# Designing a minibinder against a fungal pyridoxamine 5'-phosphate oxidase domain

A proline sits in an exposed strand of this target, a pyridoxamine 5'-phosphate oxidase N-terminal domain-containing protein from Leotiomyceta. Its ring offers a small nonpolar surface, while the backbone around it can pair with a strand from a binder. The structures and binding changes described here were all predicted by computer, and none was measured in the lab.

Target sequence: MPHFYTAFPPHLQQWALEQPIFFTASAPLTGAHVNVSPKGRPSSTLAIFDDRHAGYLDLTGSGAETIAHIYDNGRVTVMFCSFESKPRILRLFCHGRVVEADQPGFEDTLARMGKANITGARAVVLLDIWKVS

Starting minibinder, 81 residues: GNDPLLKMFESLGMTEEDIEEMLEQFKREYERHKNADPDKIIYMEQESSSGDVTMHFDLDREGLAYFIKLLEKVLEEIRNQ

Structure prediction before any mutation:
């Protein structure tokens, strides 16, 4: 039986940050289209603020499709996986918000993430986590 | 088998050919960047043959190598079924 958490517990937070990659998934409100975006090194691009709030950087502008979906309906899922001797999948079901580089609060958001020295980030995707499985 | 990534690709409608094409592209990109800064983010994108799935990759060298290994495992699983 799958485990569901209402919040992101610390031991899974640590495990997630140790993974080499993570995935984001999003879709428009209607239609068949799905975007799945693998991203490198959660430890460098993802911050976990507490057991219900996180954020990640869009460094290349490659997240434009994900960001459009977030503007459309707010739904974004983040997935971590390991295929070592103990395979594991962890999914964060989130409501996303976007702070683009030219918007108020962008620099404060980077600082909150511990990423104030990052140059070239196009946006931050902020995540309100409502289910973990 | 029980490969969770295989199940994800199957649910998205990704074919074995889609996965093979992605693996070959990623191997070429890995070779192109083998002498580059290992922390450099390499952008790649893929679309399934159906056009219903897009993937946008932002991977450093370690992440790219890891994803290549994941794709190889998925293909091995498909071929053993």
């Amino acid at each position: 039986m799958p485990h569901f958490y209402t919040a992101f517990p610390p031991h899974l937070q640590q495990w997630a940050l140790e993974q080499p990659i993570f995935f984001t998934a999003s879709a428009p409100l209607t239609g068949a289209h799905v975007n799945v975006s693998p991203k490198g090194r959660p430890s460098s691009t993802l911050a976990i603020f507490d057991d219900r709030h996180a954020g990640y950087l869009d460094l290349t502008g490659s997240g434009a499709e994900t960001i459009a979906h977030i503007y459309d309906n707010g739904r974004v899922t983040v997935m971590f996986c390991s295929f070592e001797s103990k395979p594991r999948i962890l999914r964060l079901f989130c409501h996303g918000r976007v702070v683009e580089a030219d918007q108020p609060g962008f620099e404060d958001t980077l600082a909150r993430m511990g990423k104030a020295n990052i140059t070239g980030a196009r946006a931050v995707v902020l995540l309100d986590i409502w289910k973990v499985s | 088998g029980n490969d969770p990534l295989l199940k994800m690709f199957e649910s998205l409608g990704m074919t074995e050919e889609d996965i093979e094409e992605m693996l070959e592209q990623f191997k070429r990109e890995y070779e192109r960047h083998k002498n580059a800064d290992p922390d450099k983010i390499i952008y790649m994108e893929q679309e399934s043959s159906s056009g219903d799935v897009t993937m946008h990759f932002d991977l450093d060298r370690e992440g790219l190598a890891y994803f290549i290994k994941l794709l190889e495992k998925v293909l091995e699983e498909i071929r053993n079924q």

In the starting model, the binder's second strand ran alongside target Val34 to Gly40, passing that proline, Pro38. The binder's first and third helices covered a hydrophobic patch that included target Ile21, Phe23 and Phe83. Each candidate was built on the best design so far and compared with it.

## 1. L59E

The L59E variant showed poorer predicted binding. Binder Leu59, in the second strand, had packed against target Ile21, Pro38 and Lys39, whereas glutamate touched only Gly40. A carboxylate is costly to bury and was probably a poor replacement on this largely nonpolar surface. Leucine stayed.

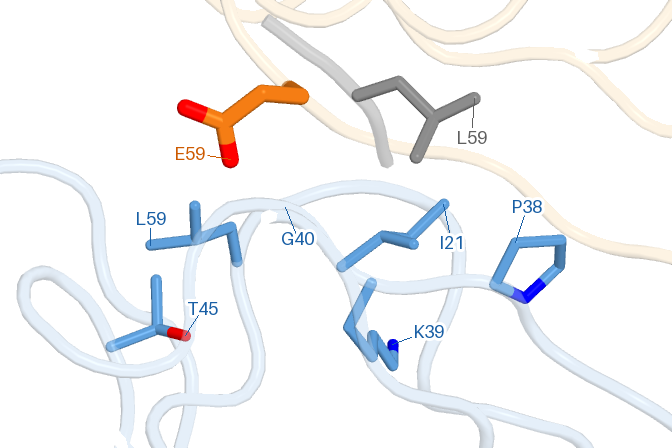
L59E near target Ile21, Pro38, Lys39 and Gly40, with the old side chain gray, the new one orange and target residues blue. Here and below, any dashes link polar atoms that lie close in one sampled model; the description keeps to bonds found in a majority of the models.

## 2. H56N

Swapped into the starting design, H56N boosted predicted binding and was carried forward. In the second strand, binder His56 had hydrogen-bonded to target Glu65. Asparagine bonded to target Asn35 instead, which binder Thr54 released, and kept the backbone hydrogen bond to target Ser37. A compact amide may suit this polar spot better than a ring.

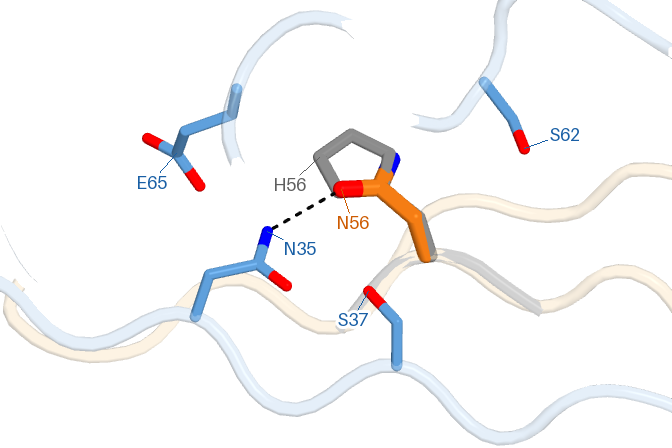
H56N with target Asn35, Ser37, Ser62 and Glu65.

## 3. F67Y

The F67Y variant was expected to bind about as well as the best design so far. Both rings, projecting from the binder's third helix, rested on target Phe23 and Pro38. The added hydroxyl found no partner on the target, and phenylalanine was retained.

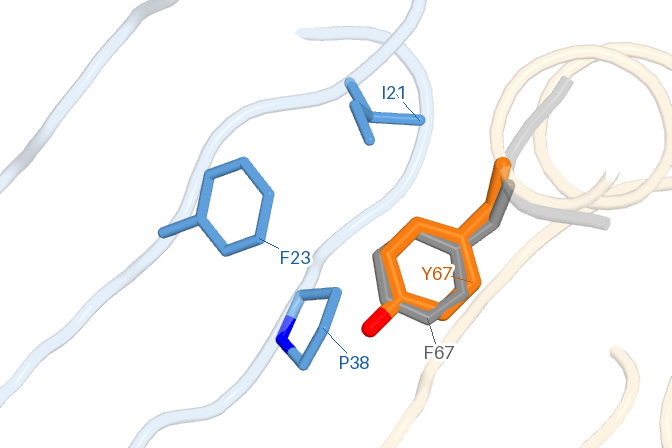
F67Y with target Ile21, Phe23 and Pro38.

## 4. D58V + L70R

The calculations indicated that D58V + L70R strongly disfavored complex formation. Binder Asp58, in the second strand, had formed a salt bridge with target Lys39 and hydrogen bonds with Thr60 and Ser62. Binder Leu70, in the third helix, had lain against target Phe83.

The candidate could not be placed reliably on the target, so its contacts were unknown. Removing a polar anchor or putting charge on the hydrophobic patch could each have hurt. Neither substitution was kept.

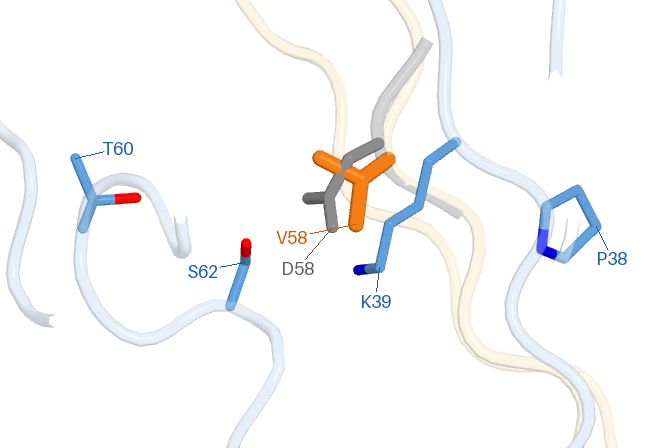
The D58V substitution with target Pro38, Lys39, Thr60 and Ser62.

## 5. D58M + K73R

The D58M + K73R variant bound less well in the predictions and was dropped. Methionine preserved the backbone pairing with target Pro38 and Gly40, but replaced the aspartate's salt bridge and side-chain hydrogen bonds with packing on target Lys39 and Leu59. In the binder's third helix, Arg73 hydrogen-bonded to the backbone of target Phe83, which lysine had only grazed. The polar losses plausibly outweighed that gain, though the substitutions were not tested separately.

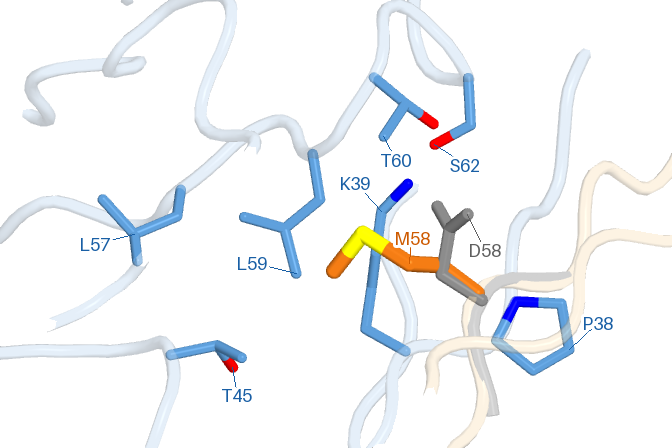
D58M with target Lys39, Leu59, Thr60 and Ser62.

## 6. V53H

Introducing V53H impaired modelled binding. Binder Val53, in the second strand, had only brushed target His33 and Val34. Histidine packed on Val34, but binder Gly51 lost its backbone hydrogen bond to target His33. Valine favors strand geometry and may have helped hold this end in place, so its sparse contacts did not make it expendable. It stayed.

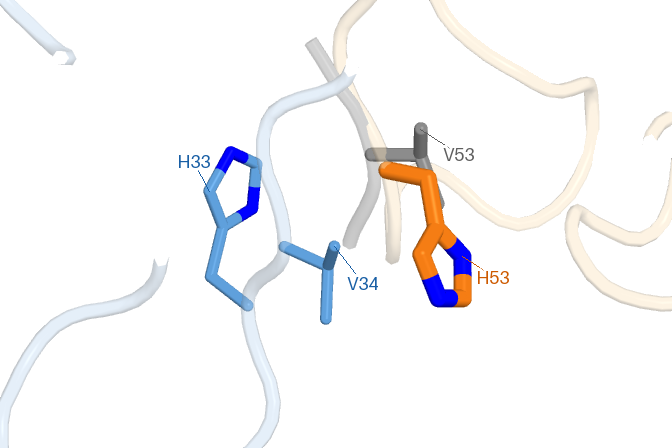
V53H with target His33 and Val34.

## 7. D58E

The D58E variant was predicted to bind more avidly and became the best design so far. Glutamate kept the backbone pairing and the hydrogen bond to target Ser62. It also bonded to the backbone of target Leu59 and packed on target Leu59 and Thr60.

The extra methylene apparently let the carboxylate reach further into this loop. That seemed to outweigh losing the salt bridge to target Lys39 and approaching the like charge of target Asp58.

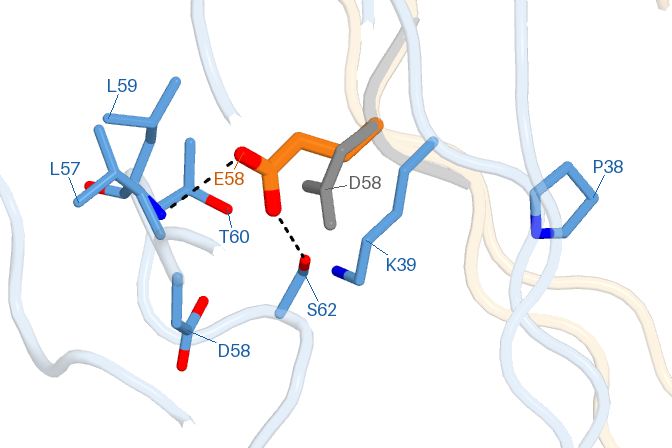
D58E with target Lys39, Asp58, Leu59, Thr60 and Ser62.

## 8. Y43A + G63S

According to the calculations, Y43A + G63S favored complex formation, and both were adopted. In the binder's first strand, Tyr43 had leaned on target Ser62, while alanine sat against Thr60. Binder position 63, in the third helix, remained in only glancing contact with target Pro20 and Ile21, now also skimming Gly40 and Arg41. Less bulk beside the target loop or a steadier helix without glycine might have helped, but neither effect was isolated.

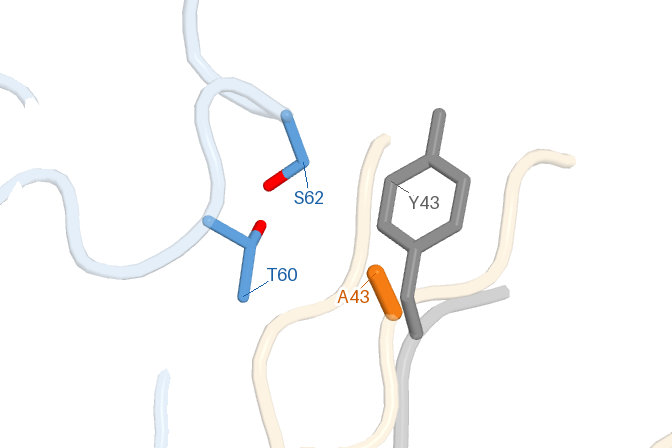
Y43A with target Thr60 and Ser62.

## 9. Y66A

The Y66A variant showed weaker computed binding. From the third helix, binder Tyr66 had covered target Pro20, Ile21 and Phe83. Alanine scarcely reached Pro20, and neighboring binder Phe67 lost contact with target Pro38. A broad ring seemed useful for spanning this nonpolar surface, and tyrosine remained.

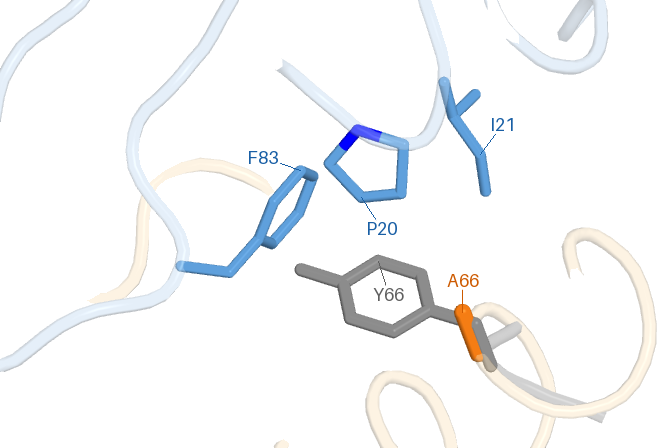
Y66A with target Pro20, Ile21 and Phe83.

## 10. N56W

Placed in the best design so far, N56W sharply impaired predicted binding and was discarded. Tryptophan packed on target Ser62 and made a backbone hydrogen bond with Val36, but gave up the asparagine's bonds to Asn35 and Ser37. Binder Gly51 and Phe67 also lost contacts, although binder Thr54 gained some. The indole was probably too bulky for a spot that had suited a small amide.

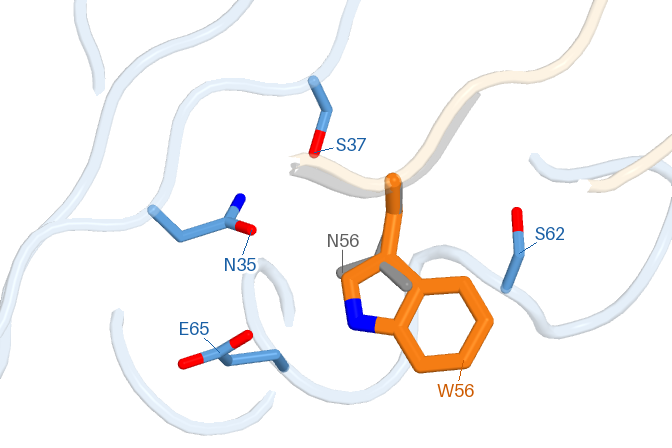
N56W with target Asn35, Ser37, Ser62 and Glu65.

## 11. L5T

The L5T variant was expected to bind less avidly than the best design so far. Binder Leu5, in the first helix, had touched both target Phe23 and Phe83. The shorter, more polar threonine reached only Phe83, and binder Met8 came away from target Val36. Thinner hydrophobic coverage was the likely cause, and leucine was kept.

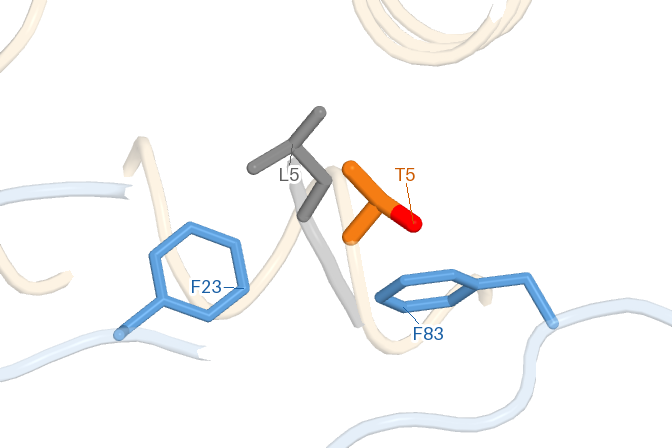
L5T with target Phe23 and Phe83.

## 12. F26N + Q46F

The calculations indicated that F26N + Q46F promoted complex formation, so the pair was carried forward. Binder position 26, in the second helix, and position 46, in the first strand, had no consistent target contact before or after.

Elsewhere, binder Ser63 gained a hydrogen bond to the backbone of target Pro20, and binder Leu12 and Leu59 gained packing on target Val34 and Pro38, respectively. Other packing was lost, including binder Tyr66 on target Phe83. A shift within the binder's fold was possible, but the contacts did not explain the result.

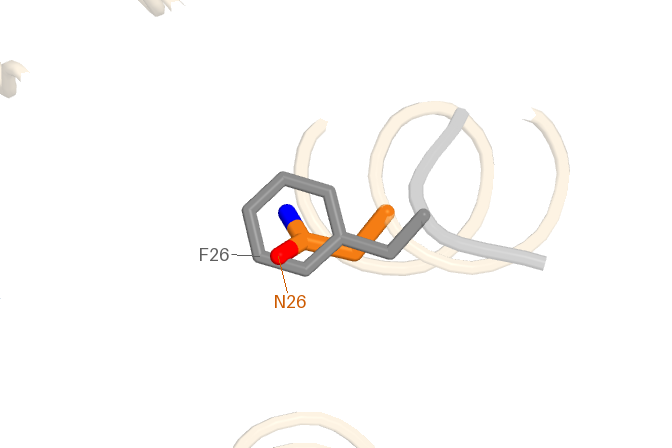
F26N, with no target residue near enough to be drawn.

## 13. N56L + Y66A

The N56L + Y66A variant had poorer predicted binding and was set aside. Leucine retained the backbone bond to target Ser37 and packing on Ser62, but could not replace the amide's hydrogen bond to Asn35. Binder Ala66 touched target Pro20 and lost Ile21. Since Y66A had already been unfavorable alone, the leucine's share of the decline was uncertain.

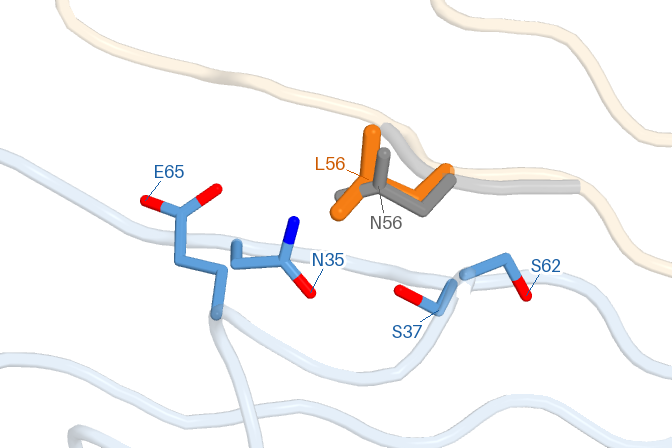
N56L with target Asn35, Ser37, Ser62 and Glu65.

## 14. E58K + L59R

Together, E58K + L59R greatly weakened modelled binding, and neither was kept. Lysine formed a salt bridge with target Asp58 but lost the glutamate's hydrogen bonds to target Leu59, Thr60 and Ser62. Arginine touched target Lys39 and Gly40, leaving the Pro38 contact that leucine had made. The seemingly attractive charge pair probably could not make up for losing both the loop hydrogen bonds and the nonpolar packing.

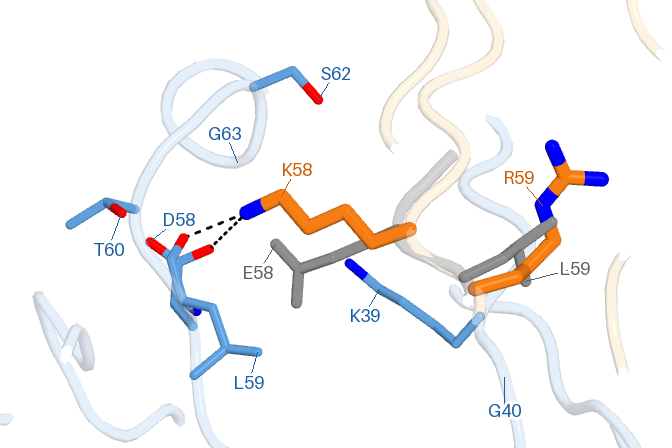
E58K + L59R with target Lys39, Gly40, Asp58, Leu59, Thr60 and Ser62.

## 15. L5W + T54P

The L5W + T54P variant was predicted to bind far less avidly and was rejected. Tryptophan added packing on target Met79 and Cys81, but binder Pro4 and Met8 lost contacts nearby. In the second strand, proline packed on target Asn35 and Glu65 while losing the threonine's hydrogen bond to His33 and backbone pairing with Val34. Proline has no backbone NH to donate, making it a likely culprit, although crowding by tryptophan could also have contributed.

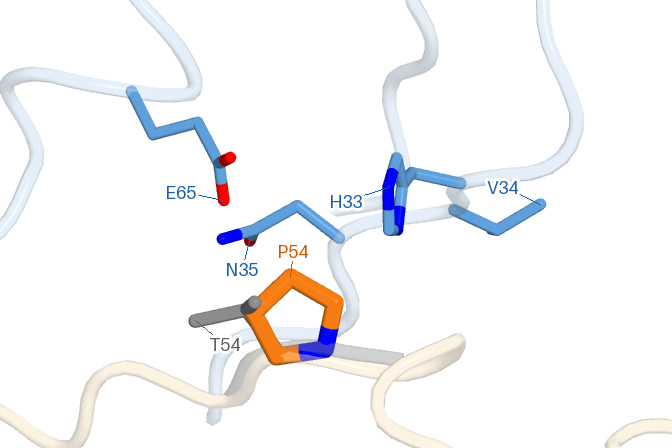
T54P with target His33, Val34, Asn35 and Glu65.

## 16. P4W + L59N

In the calculations, P4W + L59N disfavored complex formation, and both were dropped. Binder Pro4, in the first helix, had packed on target Phe83, Pro87 and Ile89. Tryptophan exchanged Pro87 for Met79 and Cys81, while binder Leu5 and Met8 lost target Phe23. Binder Asn59 hydrogen-bonded to the backbone of target Gly40 instead of packing on Pro38 and Lys39. That loss echoed L59E, but either substitution could have been responsible.

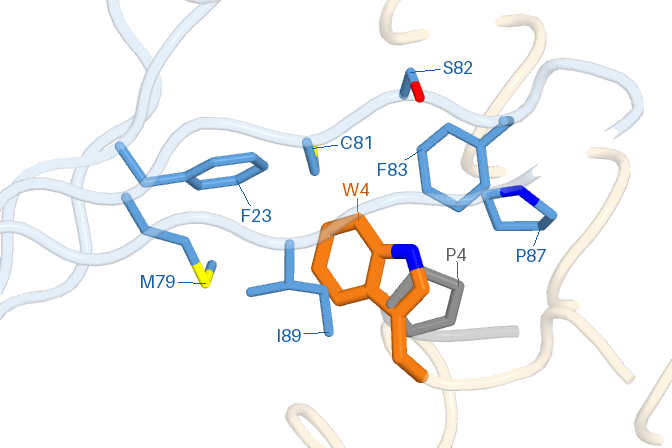
P4W with target Phe23, Met79, Cys81, Phe83, Pro87 and Ile89.

## 17. M55E + L70V

The M55E + L70V variant showed reduced predicted binding and was not retained. Binder Met55, in the second strand, had spanned target Val36 and Pro38, whereas glutamate touched only Val36. Binder Val70 still reached target Phe83, and binder Ser63 lost its bond to target Pro20. Charge on the strand's nonpolar face was a plausible cause, though valine's smaller size and lower helix propensity might also have mattered.

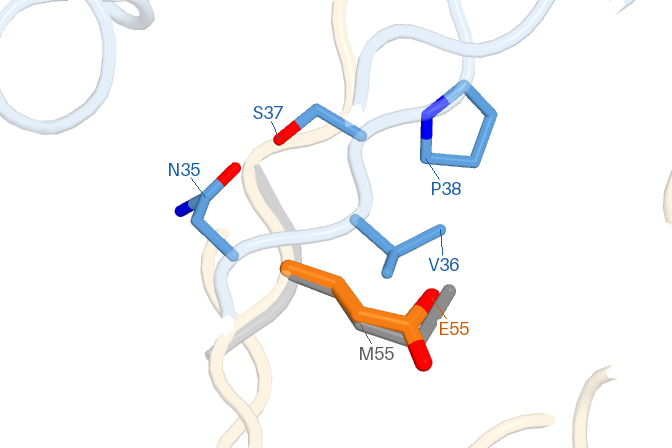
M55E with target Asn35, Val36, Ser37 and Pro38.

## 18. E58H + Y66H

Swapped into the best design so far, E58H + Y66H impaired computed binding, and neither was adopted. Binder His58 kept the backbone pairing and hydrogen-bonded to target Lys39 and Ser62, but lost the glutamate's hold on target Leu59 and Thr60. Binder His66 packed on target Pro20 and Ile21 as tyrosine had. The contacts pointed toward position 58, without excluding a cost from the smaller, more polar ring at 66.

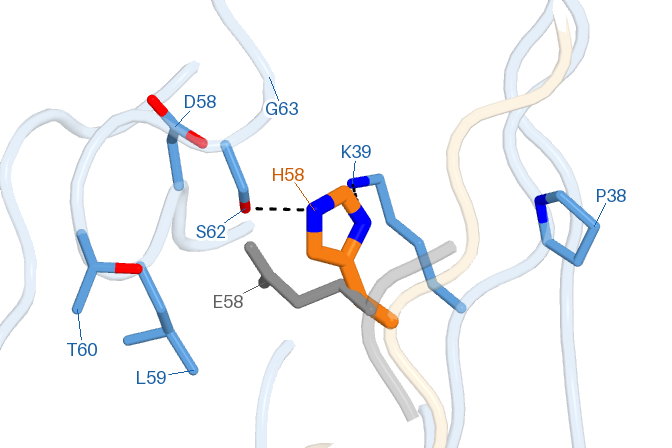
E58H with target Lys39, Asp58, Leu59, Thr60 and Ser62.

## The final design and what the target wants

Candidate 12 was the best overall, carrying F26N + Y43A + Q46F + H56N + D58E + G63S. It had a confidently modelled interface and far better predicted binding than the starting design.

Final sequence: GNDPLLKMFESLGMTEEDIEEMLEQNKREYERHKNADPDKIIAMEFESSSGDVTMNFELDRESLAYFIKLLEKVLEEIRNQ

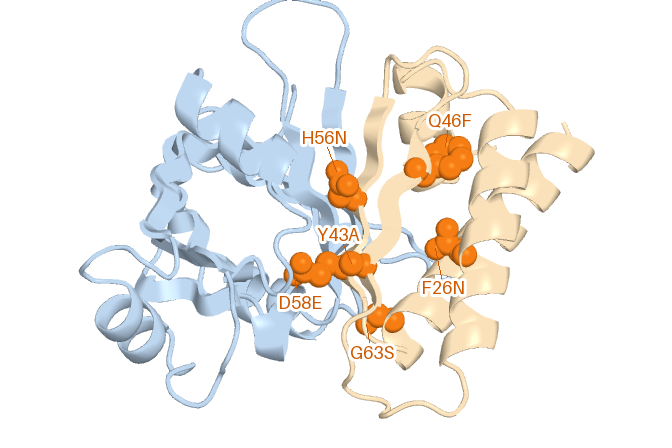
The final complex, with the target pale blue, the binder pale orange and side chains that differ from the start shown as orange spheres.

The predictions favored a binder strand, positions 52 to 58, paired with target Val34 to Gly40. Its polar face did best with threonine at 54, a small amide at 56 for target Asn35, and glutamate at 58 for the target's Leu59 to Ser62 loop. Its other face favored valine at 53 and nonpolar side chains at 55, 57 and 59, around target Pro38.

On the hydrophobic patch, the preferred design used binder Pro4, Leu5, Met8 and Leu70 to cover target Phe23, Phe83 and their neighbors. It placed tyrosine at 66 over target Pro20 and Ile21, and either phenylalanine or tyrosine served at 67. At the rim, binder Asp60 and Glu62 formed salt bridges with target Arg41, though neither was varied.

The clearest things to avoid, by these predictions, were bulk at binder position 56, charge at 59, and smaller side chains at 5 and 66. Paired substitutions also cautioned against proline in the pairing strand, charge at 55 or 70, tryptophan at 4 or 5, and giving up the carboxylate at 58.